Mutating an antibody against an ArnR1-like winged helix domain

The target is an ArnR1-like winged helix-turn-helix domain-containing protein from Candidatus Nitrosocosmicus oleophilus: MLLSLKEDLIVKILEISKEGIAKSKIFESLTYLSKSQINRTLAYIVDNRMLQFTEINLQYVTTDKGLSYLEDRYNQKL

The starting binder is an antibody Fv: VH: QVQLQQSGTELVMPGASVKMSCKASGYTSTNSFMHWVKQRPGQGLEWIGSILSSVDYISHNEKFKGKATLTVDESSSTAYMQLSSLTSEDSAVYFCSRRHYDDDAMEYWGQGTSVTVSS VL: DIVLTQSPAILSVSPGERVSFSCRASQNVGNFLHWYQQRTNESPRLIIKYASQLESGIPSRFSGSGSGTDFTLSINSVESEDIADYYCQQTDDTPRTFGGGTKLELK

Here is the predicted structure of the unmutated complex.
């Protein structure tokens, strides 16, 4: 079974955000994608509680739900 | 203090469409989701969907895809919901509600727009 | 969809009594459960978020507890202004869903 491109982007964002990351660093990690695509995906991940954004720190951090999503994806690959 | 002012009562015919508005004022945060909620008379609350217009993000309850269309006019700080192909099942009070980007709970609510689909 | 079952449908109490509202989720929702108050002809008002966090401006007689599937909203001494419908809402998974509500009324 092939992974969807959207799911691959979600996984990548969750992986790089585990310890907190600024939006600009997310963009730098995904230079071949448009900013609008990245921003829409961030909104989806935040809205689904897999990623948390803190306005005080201006950082994204992967949540426990996001970590569970990553574990599920890794397990499905096996 | 954030205030959400919704448009007035609608009496409409079956099969028609209606577009209601929700204007935000007093708001200081730019990163907020606008939600829409349906409440039929004497019944509970049902989530319709949410929109974060700054990034063209919309989420719908699948039950309302095709029924409800969510948009925002950023220049007027006004969110809109259009209901199409109206039936008696669409007669309800519709609320807009707003939450901060980093909070799940719906903190601010409009006063509701009553829609009555005539028989 | 995650179903939230609120019981009982109606609570009848006298002023000053302690009252508890039950919300049971069809699956584990962690602490992503919120409570709203809706007085007659008013919009809903957030009172408790994340199971137990009292919203700013809400009287301290309100409290929330629970996690996972069983949640409780409590008012330790009911006042007449508390007469309303109470709804729980989960935000753990999409679609966001509400319970069917519990009506609080005076005897």
């Amino acid at each position: 079974m092939l992974l969807s491109l959207k799911e691959d982007l979600i996984v990548k964002i969750l992986e790089i955000s585990k310890e907190g990351i600024a939006k600009s660093k997310i963009f730098e990690s995904l230079t071949y994608l448009s900013k609008s695509q990245i921003n829409r995906t961030l909104a989806y991940i935040v809205d689904n509680r897999m990623l948390q954004f803190t306005e005080i720190n201006l950082q994204y951090v992967t949540t426990d739900k996001g970590l569970s999503y990553l574990e599920d994806r890794y397990n499905q690959k096996l | 203090q954030v205030q959400l002012q919704q448009s007035g009562t609608e009496l409409v015919m079956p099969g028609a469409s209606v577009k209601m508005s929700c204007k935000a004022s007093g708001y200081t945060s730019t990163n907020s989701f606008m939600h829409w909620v349906k409440q039929r008379p004497g019944q509970g609350l049902e989530w319709i969907g949410s929109i974060l217009s700054s990034v063209d993000y919309i989420s719908h309850n699948e039950k309302f895809k095709g029924k409800a269309t969510l948009t925002v006019d950023e220049s007027s700080s006004t969110a809109y919901m259009q209901l199409s192909s109206l039936t008696s099942e669409d007669s309800a009070v519709y609320f807009c509600s707003r939450r901060h980007y980093d909070d799940d709970a719906m903190e601010y609510w409009g006063q509701g727009t009553s829609v009555t689909v005539s028989s | 969809d995650i179903v939230l079952t609120q019981s009982p449908a109606i609570l009848s109490v006298s002023p000053g009594e302690r009252v508890s509202f039950s919300c049971r989720a069809s699956q584990n929702v962690g602490n992503f459960l919120h409570w709203y108050q809706q007085r007659t002809n008013e919009s809903p008002r957030l009172i408790i978020k994340y199971a137990s966090q009292l919203e700013s401006g809400i009287p301290s007689r309100f409290s929330g507890s629970g996690s996972g599937t069983d949640f409780t909203l409590s008012i330790n001494s009911v006042e007449s202004e508390d007469i309303a419908d109470y709804y729980c809402q989960q935000t753990d998974d999409t679609p966001r869903t509400f319970g069917g509500g519990t009506k609080l009324e005076l005897k």

The site spans helical residues N39, A43, Y44, V46, D47 and N48, loop residues R49 and E55, strand residues F53 and Y60, and K65 on another helix. Target residues have no prefix, while H: and L: mark the binder's heavy and light chains, each numbered sequentially. All structures and binding outcomes here are computed, not measured. Each candidate is made from the incumbent, the best design so far, and compared with it.

1. How do H:F33V and H:D102N together affect affinity? Predicted affinity decreases. In the incumbent, H:F33 in CDR-H1 packs against D47, and H:D102 in CDR-H3 grazes F53, T54 and E55. The candidate has no reliable pose. Losing the aromatic ring may cost packing, but either mutation could be responsible.

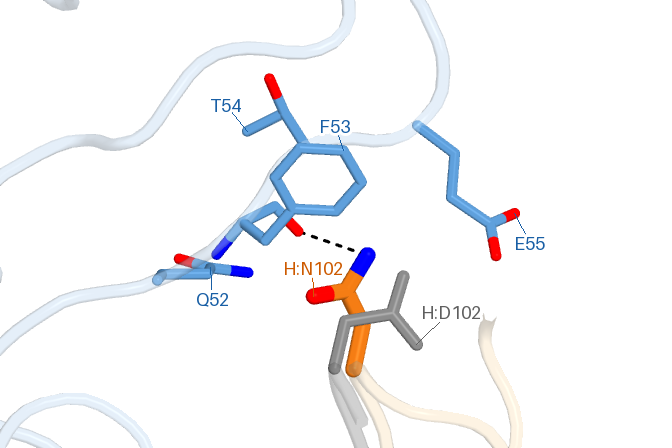
H:D102N near Q52, F53, T54 and E55, with the old side chain gray, the new one orange and target residues blue. The close-ups each come from a single predicted structure, whose polar contacts are dashed; the discussion ignores those that don't recur across predictions.

2. Suppose H:S50A is introduced: what happens to binding? The prediction is little change. This CDR-H2 serine only brushes D47, and alanine makes no lasting contact, so the hydroxyl seems to contribute little here.

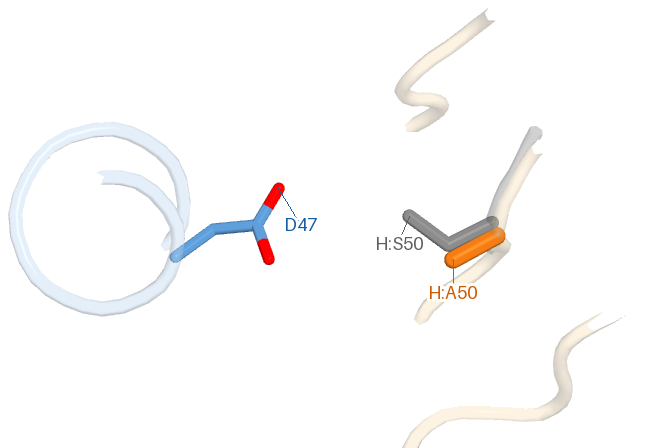
H:S50A beside D47.

3. Do H:Y101L and L:F32Y damage binding? No, predicted binding is stable. In CDR-H3, tyrosine packs against V46, F53 and Y60, whereas leucine keeps only F53. In CDR-L1, the new tyrosine retains the packing on R49 and adds a hydrogen bond, though L:T91 loses its backbone bond to that arginine. Gains and losses may cancel, and the incumbent stays.

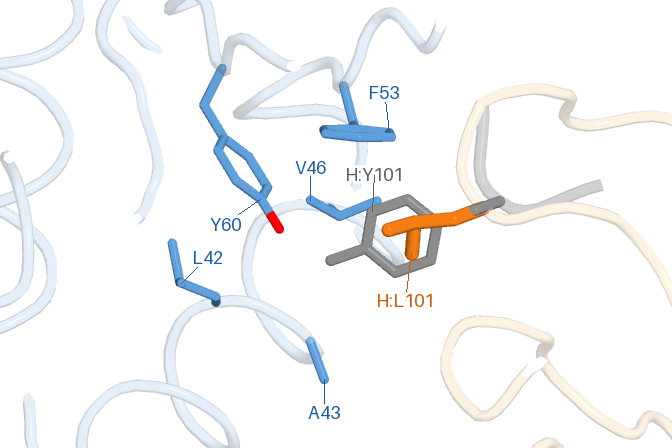
H:Y101L with L42, A43, V46, F53 and Y60.

4. What happens to affinity with H:Y57F and L:F32Y? Predicted affinity falls, and no dependable pose emerges. H:Y57 in CDR-H2 normally lies against A43, Y44 and D47 and hydrogen bonds to D47. Phenylalanine cannot make that bond, which makes it the likelier cause, although this pair does not isolate it.

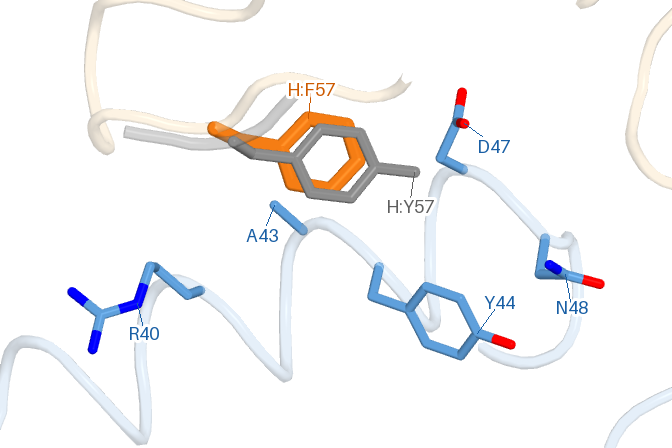
H:Y57F with R40, A43, Y44, D47 and N48.

5. What would you expect from H:V55F and L:F32Y? They are predicted to strengthen binding. Valine in CDR-H2 packs only on N39, while phenylalanine reaches K23, N39, L42 and A43 and makes a backbone-to-backbone hydrogen bond with R40. Neighboring H:D56 gains a hydrogen bond to S36, plus packing and a salt bridge with R40, and L:Y32 again hydrogen bonds to R49. The larger ring plausibly seats the loop better against the helix, but the gain belongs to the pair. Both mutations enter the incumbent.

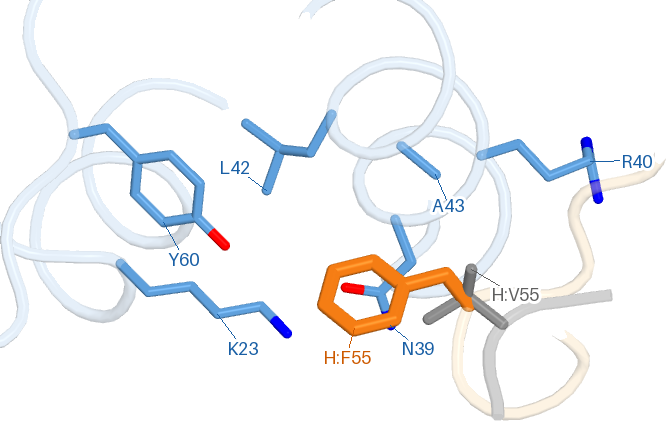
H:V55F with K23, N39, R40, L42, A43 and Y60.

6. How does L:R96E affect affinity? Predicted affinity decreases sharply, and the pose becomes uncertain. This CDR-L3 arginine forms a salt bridge with D47 in the starting design, though it only just reaches it in the incumbent. Glutamate would put a negative charge near that aspartate, so repulsion is a reasonable explanation.

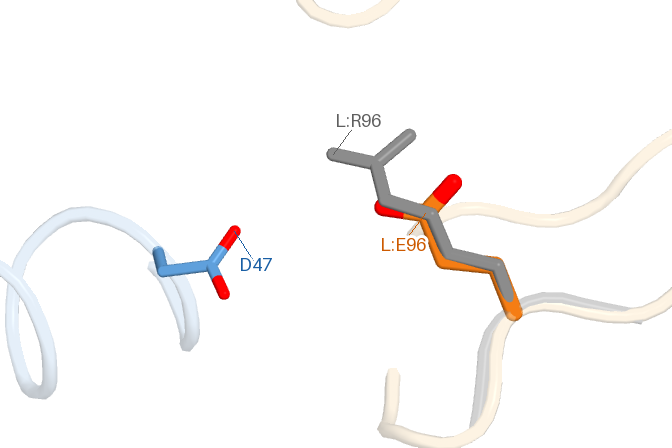
L:R96E laid onto the incumbent's pose beside D47.

7. Suppose H:S29T is introduced: what follows? Predicted binding hardly changes. The CDR-H1 serine, hydrogen bonded to E55 at the start, now scarcely meets it, and threonine holds no contact. The position appears peripheral.

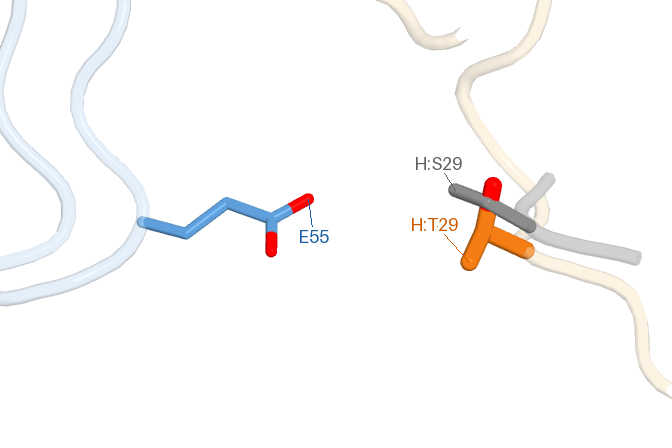
H:S29T near E55.

8. Do H:Y57I and L:D92Q damage binding? Yes, predicted binding suffers badly, with no trustworthy pose. Isoleucine lacks the ring and hydroxyl that H:Y57 presents to A43, Y44 and D47. L:D92 in CDR-L3 makes backbone hydrogen bonds with R49 and K65 and a salt bridge with R49, for which glutamine lacks the charge. Either loss could matter.

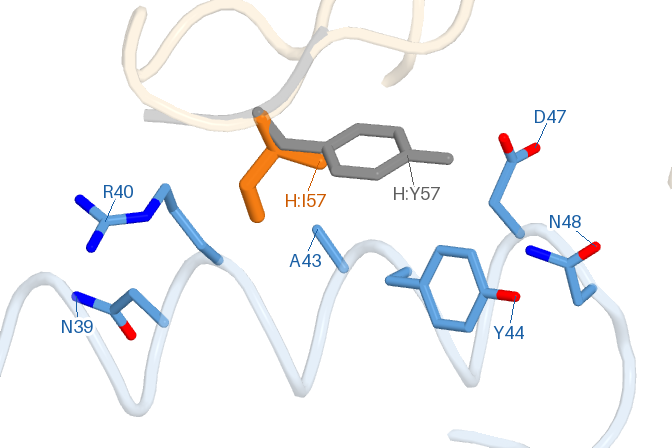
H:Y57I laid onto the incumbent's pose, with R40, A43, Y44, D47 and N48.

9. What happens to affinity with H:D102S and L:V29I? Predicted affinity rises. Aspartate only skims F53 and E55, whereas serine packs against both, perhaps because a small neutral residue sits more easily beside a glutamate. H:F33 gains packing on V46 and H:S50 a hydrogen bond to D47, while H:F55 loses L42. Neither residue at L:29, in CDR-L1, holds a target contact, but an indirect effect remains possible. Both mutations are carried forward.

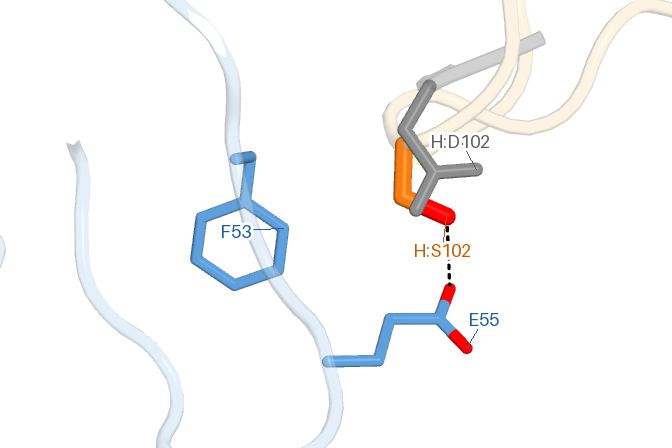
H:D102S with F53 and E55.

10. What would you expect H:E107D to do? It is predicted to strengthen binding, and the candidate becomes the incumbent. Neither acid at this CDR-H3 position keeps contact with the target, so the contacts do not explain the gain.

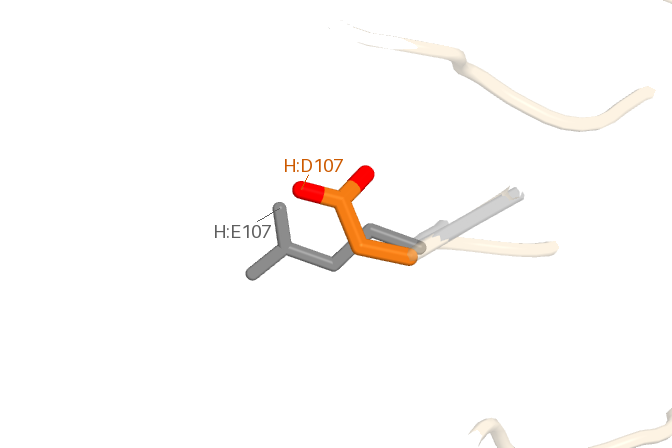
H:E107D, with no target residue close enough to draw.

11. How do H:S29I and L:T91S affect affinity? There is no discernible predicted effect. H:29 stays clear of the target, and L:91 in CDR-L3 grazes R49 either way. L:R96 gains a hydrogen bond to the D47 backbone as L:D92 loses its backbone bond to R49, possibly an even trade.

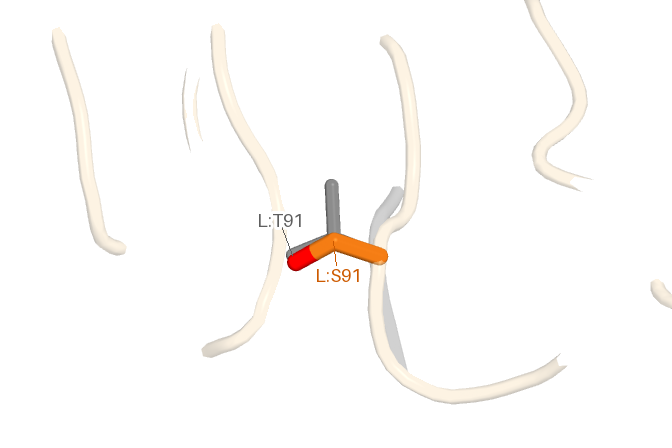
L:T91S, with no target residue near enough to show.

12. Suppose H:D56Q is introduced: how does binding respond? Little change is predicted. Aspartate's salt bridge and backbone hydrogen bond with R40 give way to glutamine's hydrogen bond and packing with S36. This CDR-H2 position seems able to use either partner, and the incumbent keeps aspartate.

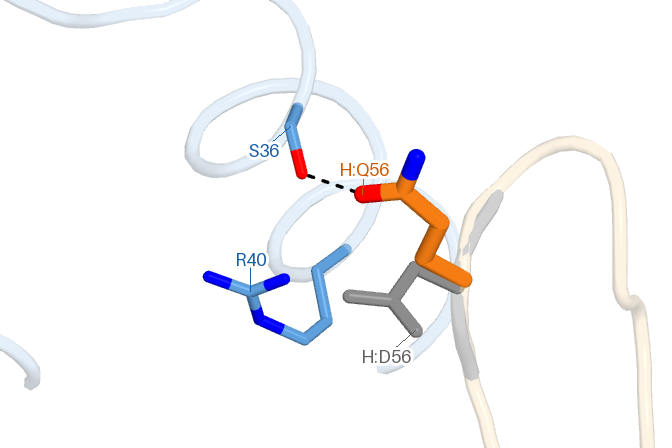
H:D56Q with S36 and R40.

13. Do H:A105D and L:G30D damage binding? No, modelled binding is stable. Neither position, in CDR-H3 and CDR-L1 respectively, engages the target before or after, which may be why the added charges are tolerated. H:S102 swaps packing on F53 for a hydrogen bond to its backbone, and H:D56 loses its backbone bond to R40.

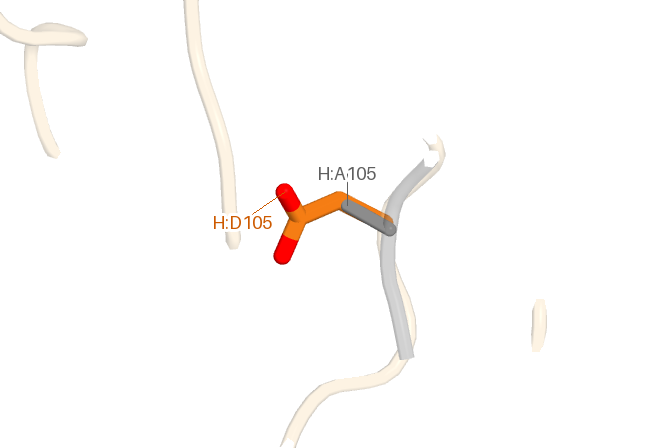
H:A105D, with no target residue within drawing range.

14. What happens to affinity with L:Y32F and L:R96Y? Predicted affinity falls steeply. L:F32 still packs on R49 but loses the hydrogen bond. L:Y96 replaces a salt bridge with hydrogen bonds to D47, including its backbone, and H:D56 and H:R99 gain bonds to S36 and the V46 backbone. Together with L:R96E, this suggests that L:96 needs its positive charge, though the lost L:32 hydroxyl may share the blame.

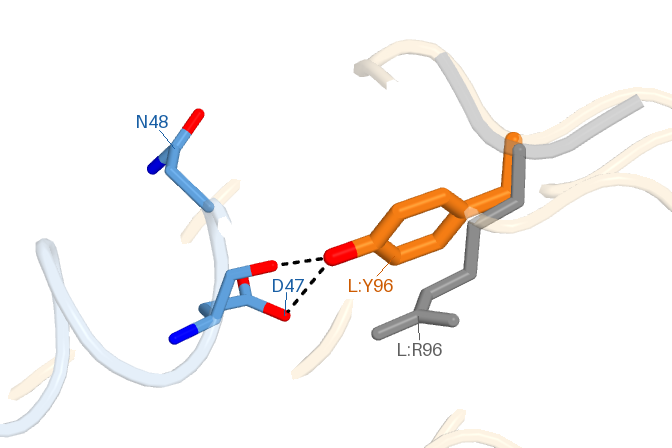
L:R96Y with D47 and N48.

15. What would you expect from L:T91S and L:T94A? Probably nothing, by the prediction. These CDR-L3 positions brush R49 and N48 respectively, before and after, so shortening them seems to give up little.

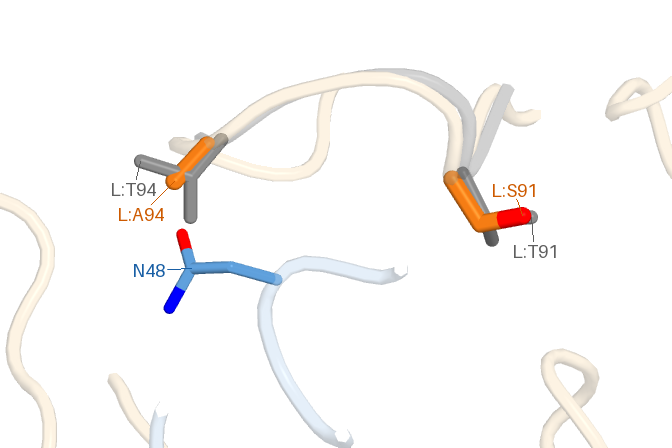
L:T94A and L:T91S, with N48.

16. How does H:Y57F alone affect affinity? Predicted affinity decreases greatly, and no convincing pose remains. Only the hydroxyl is removed, so the hydrogen bond to D47 appears crucial, and a ring to cover A43 and Y44 is not enough. This fits both earlier candidates that replace this tyrosine.

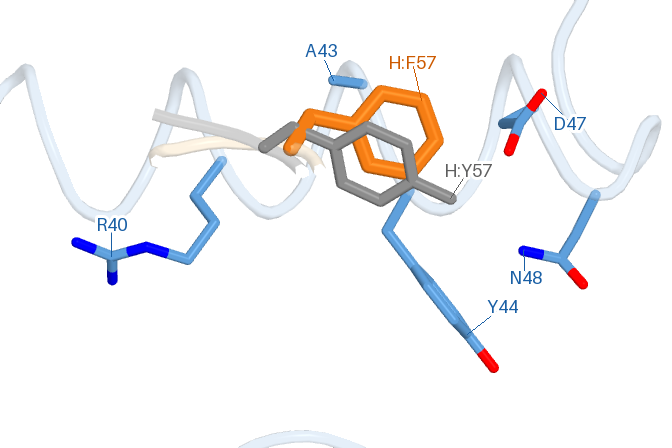
H:Y57F laid onto the incumbent's pose, with R40, A43, Y44, D47 and N48.

17. Suppose L:Y32R and L:D92G are introduced: what happens? Binding is predicted to weaken markedly. L:R32 still packs on R49, but brings a like charge in place of a hydrogen bond. L:G92 keeps the backbone bonds to R49 and K65 and loses the salt bridge. Both mutations plausibly make the surroundings less welcoming to R49, and new hydrogen bonds from H:D56 to S36 and L:T91 to R49 do not compensate.

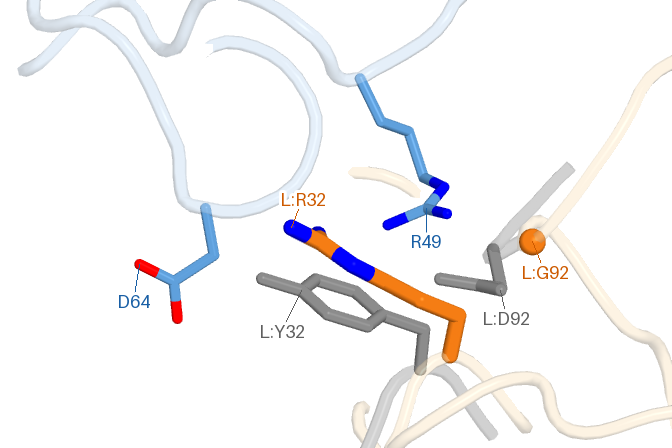
L:D92G and L:Y32R with R49 and D64.

The best design is candidate 10, which carries H:V55F, H:D102S, H:E107D, L:V29I and L:F32Y. It has a confidently modelled interface and is predicted to bind far better than the start: VH: QVQLQQSGTELVMPGASVKMSCKASGYTSTNSFMHWVKQRPGQGLEWIGSILSSFDYISHNEKFKGKATLTVDESSSTAYMQLSSLTSEDSAVYFCSRRHYSDDAMDYWGQGTSVTVSS VL: DIVLTQSPAILSVSPGERVSFSCRASQNIGNYLHWYQQRTNESPRLIIKYASQLESGIPSRFSGSGSGTDFTLSINSVESEDIADYYCQQTDDTPRTFGGGTKLELK

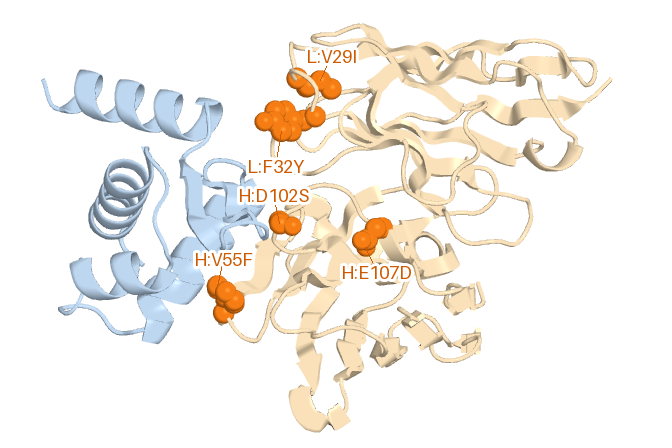
The final complex, with the target pale blue, the binder pale orange and side chains that differ from the start as orange spheres.

The predictions favor a binder that surrounds D47 with hydrogen bond donors and positive charge: tyrosine at H:57 and arginine at L:96, supported by H:R99 and H:S50. At R49 they favor tyrosine at L:32 and aspartate at L:92, with L:D93 pairing with nearby K65. Aromatic rings at H:33 and H:55 cover the helix from N39 to D47, and H:Y101 covers V46, F53 and Y60, although leucine is tolerated there alongside L:F32Y. Near F53 and E55, the favored design has a small neutral residue at H:102, with H:H100 hydrogen bonding to E55.

There appears to be latitude at H:29, H:56, H:105, L:30, L:91 and L:94. The predictions argue against removing the H:Y57 hydroxyl or placing an acid at L:96 and, less certainly because those mutations come in pairs, against a neutral L:96, a positive L:32 or an uncharged L:92.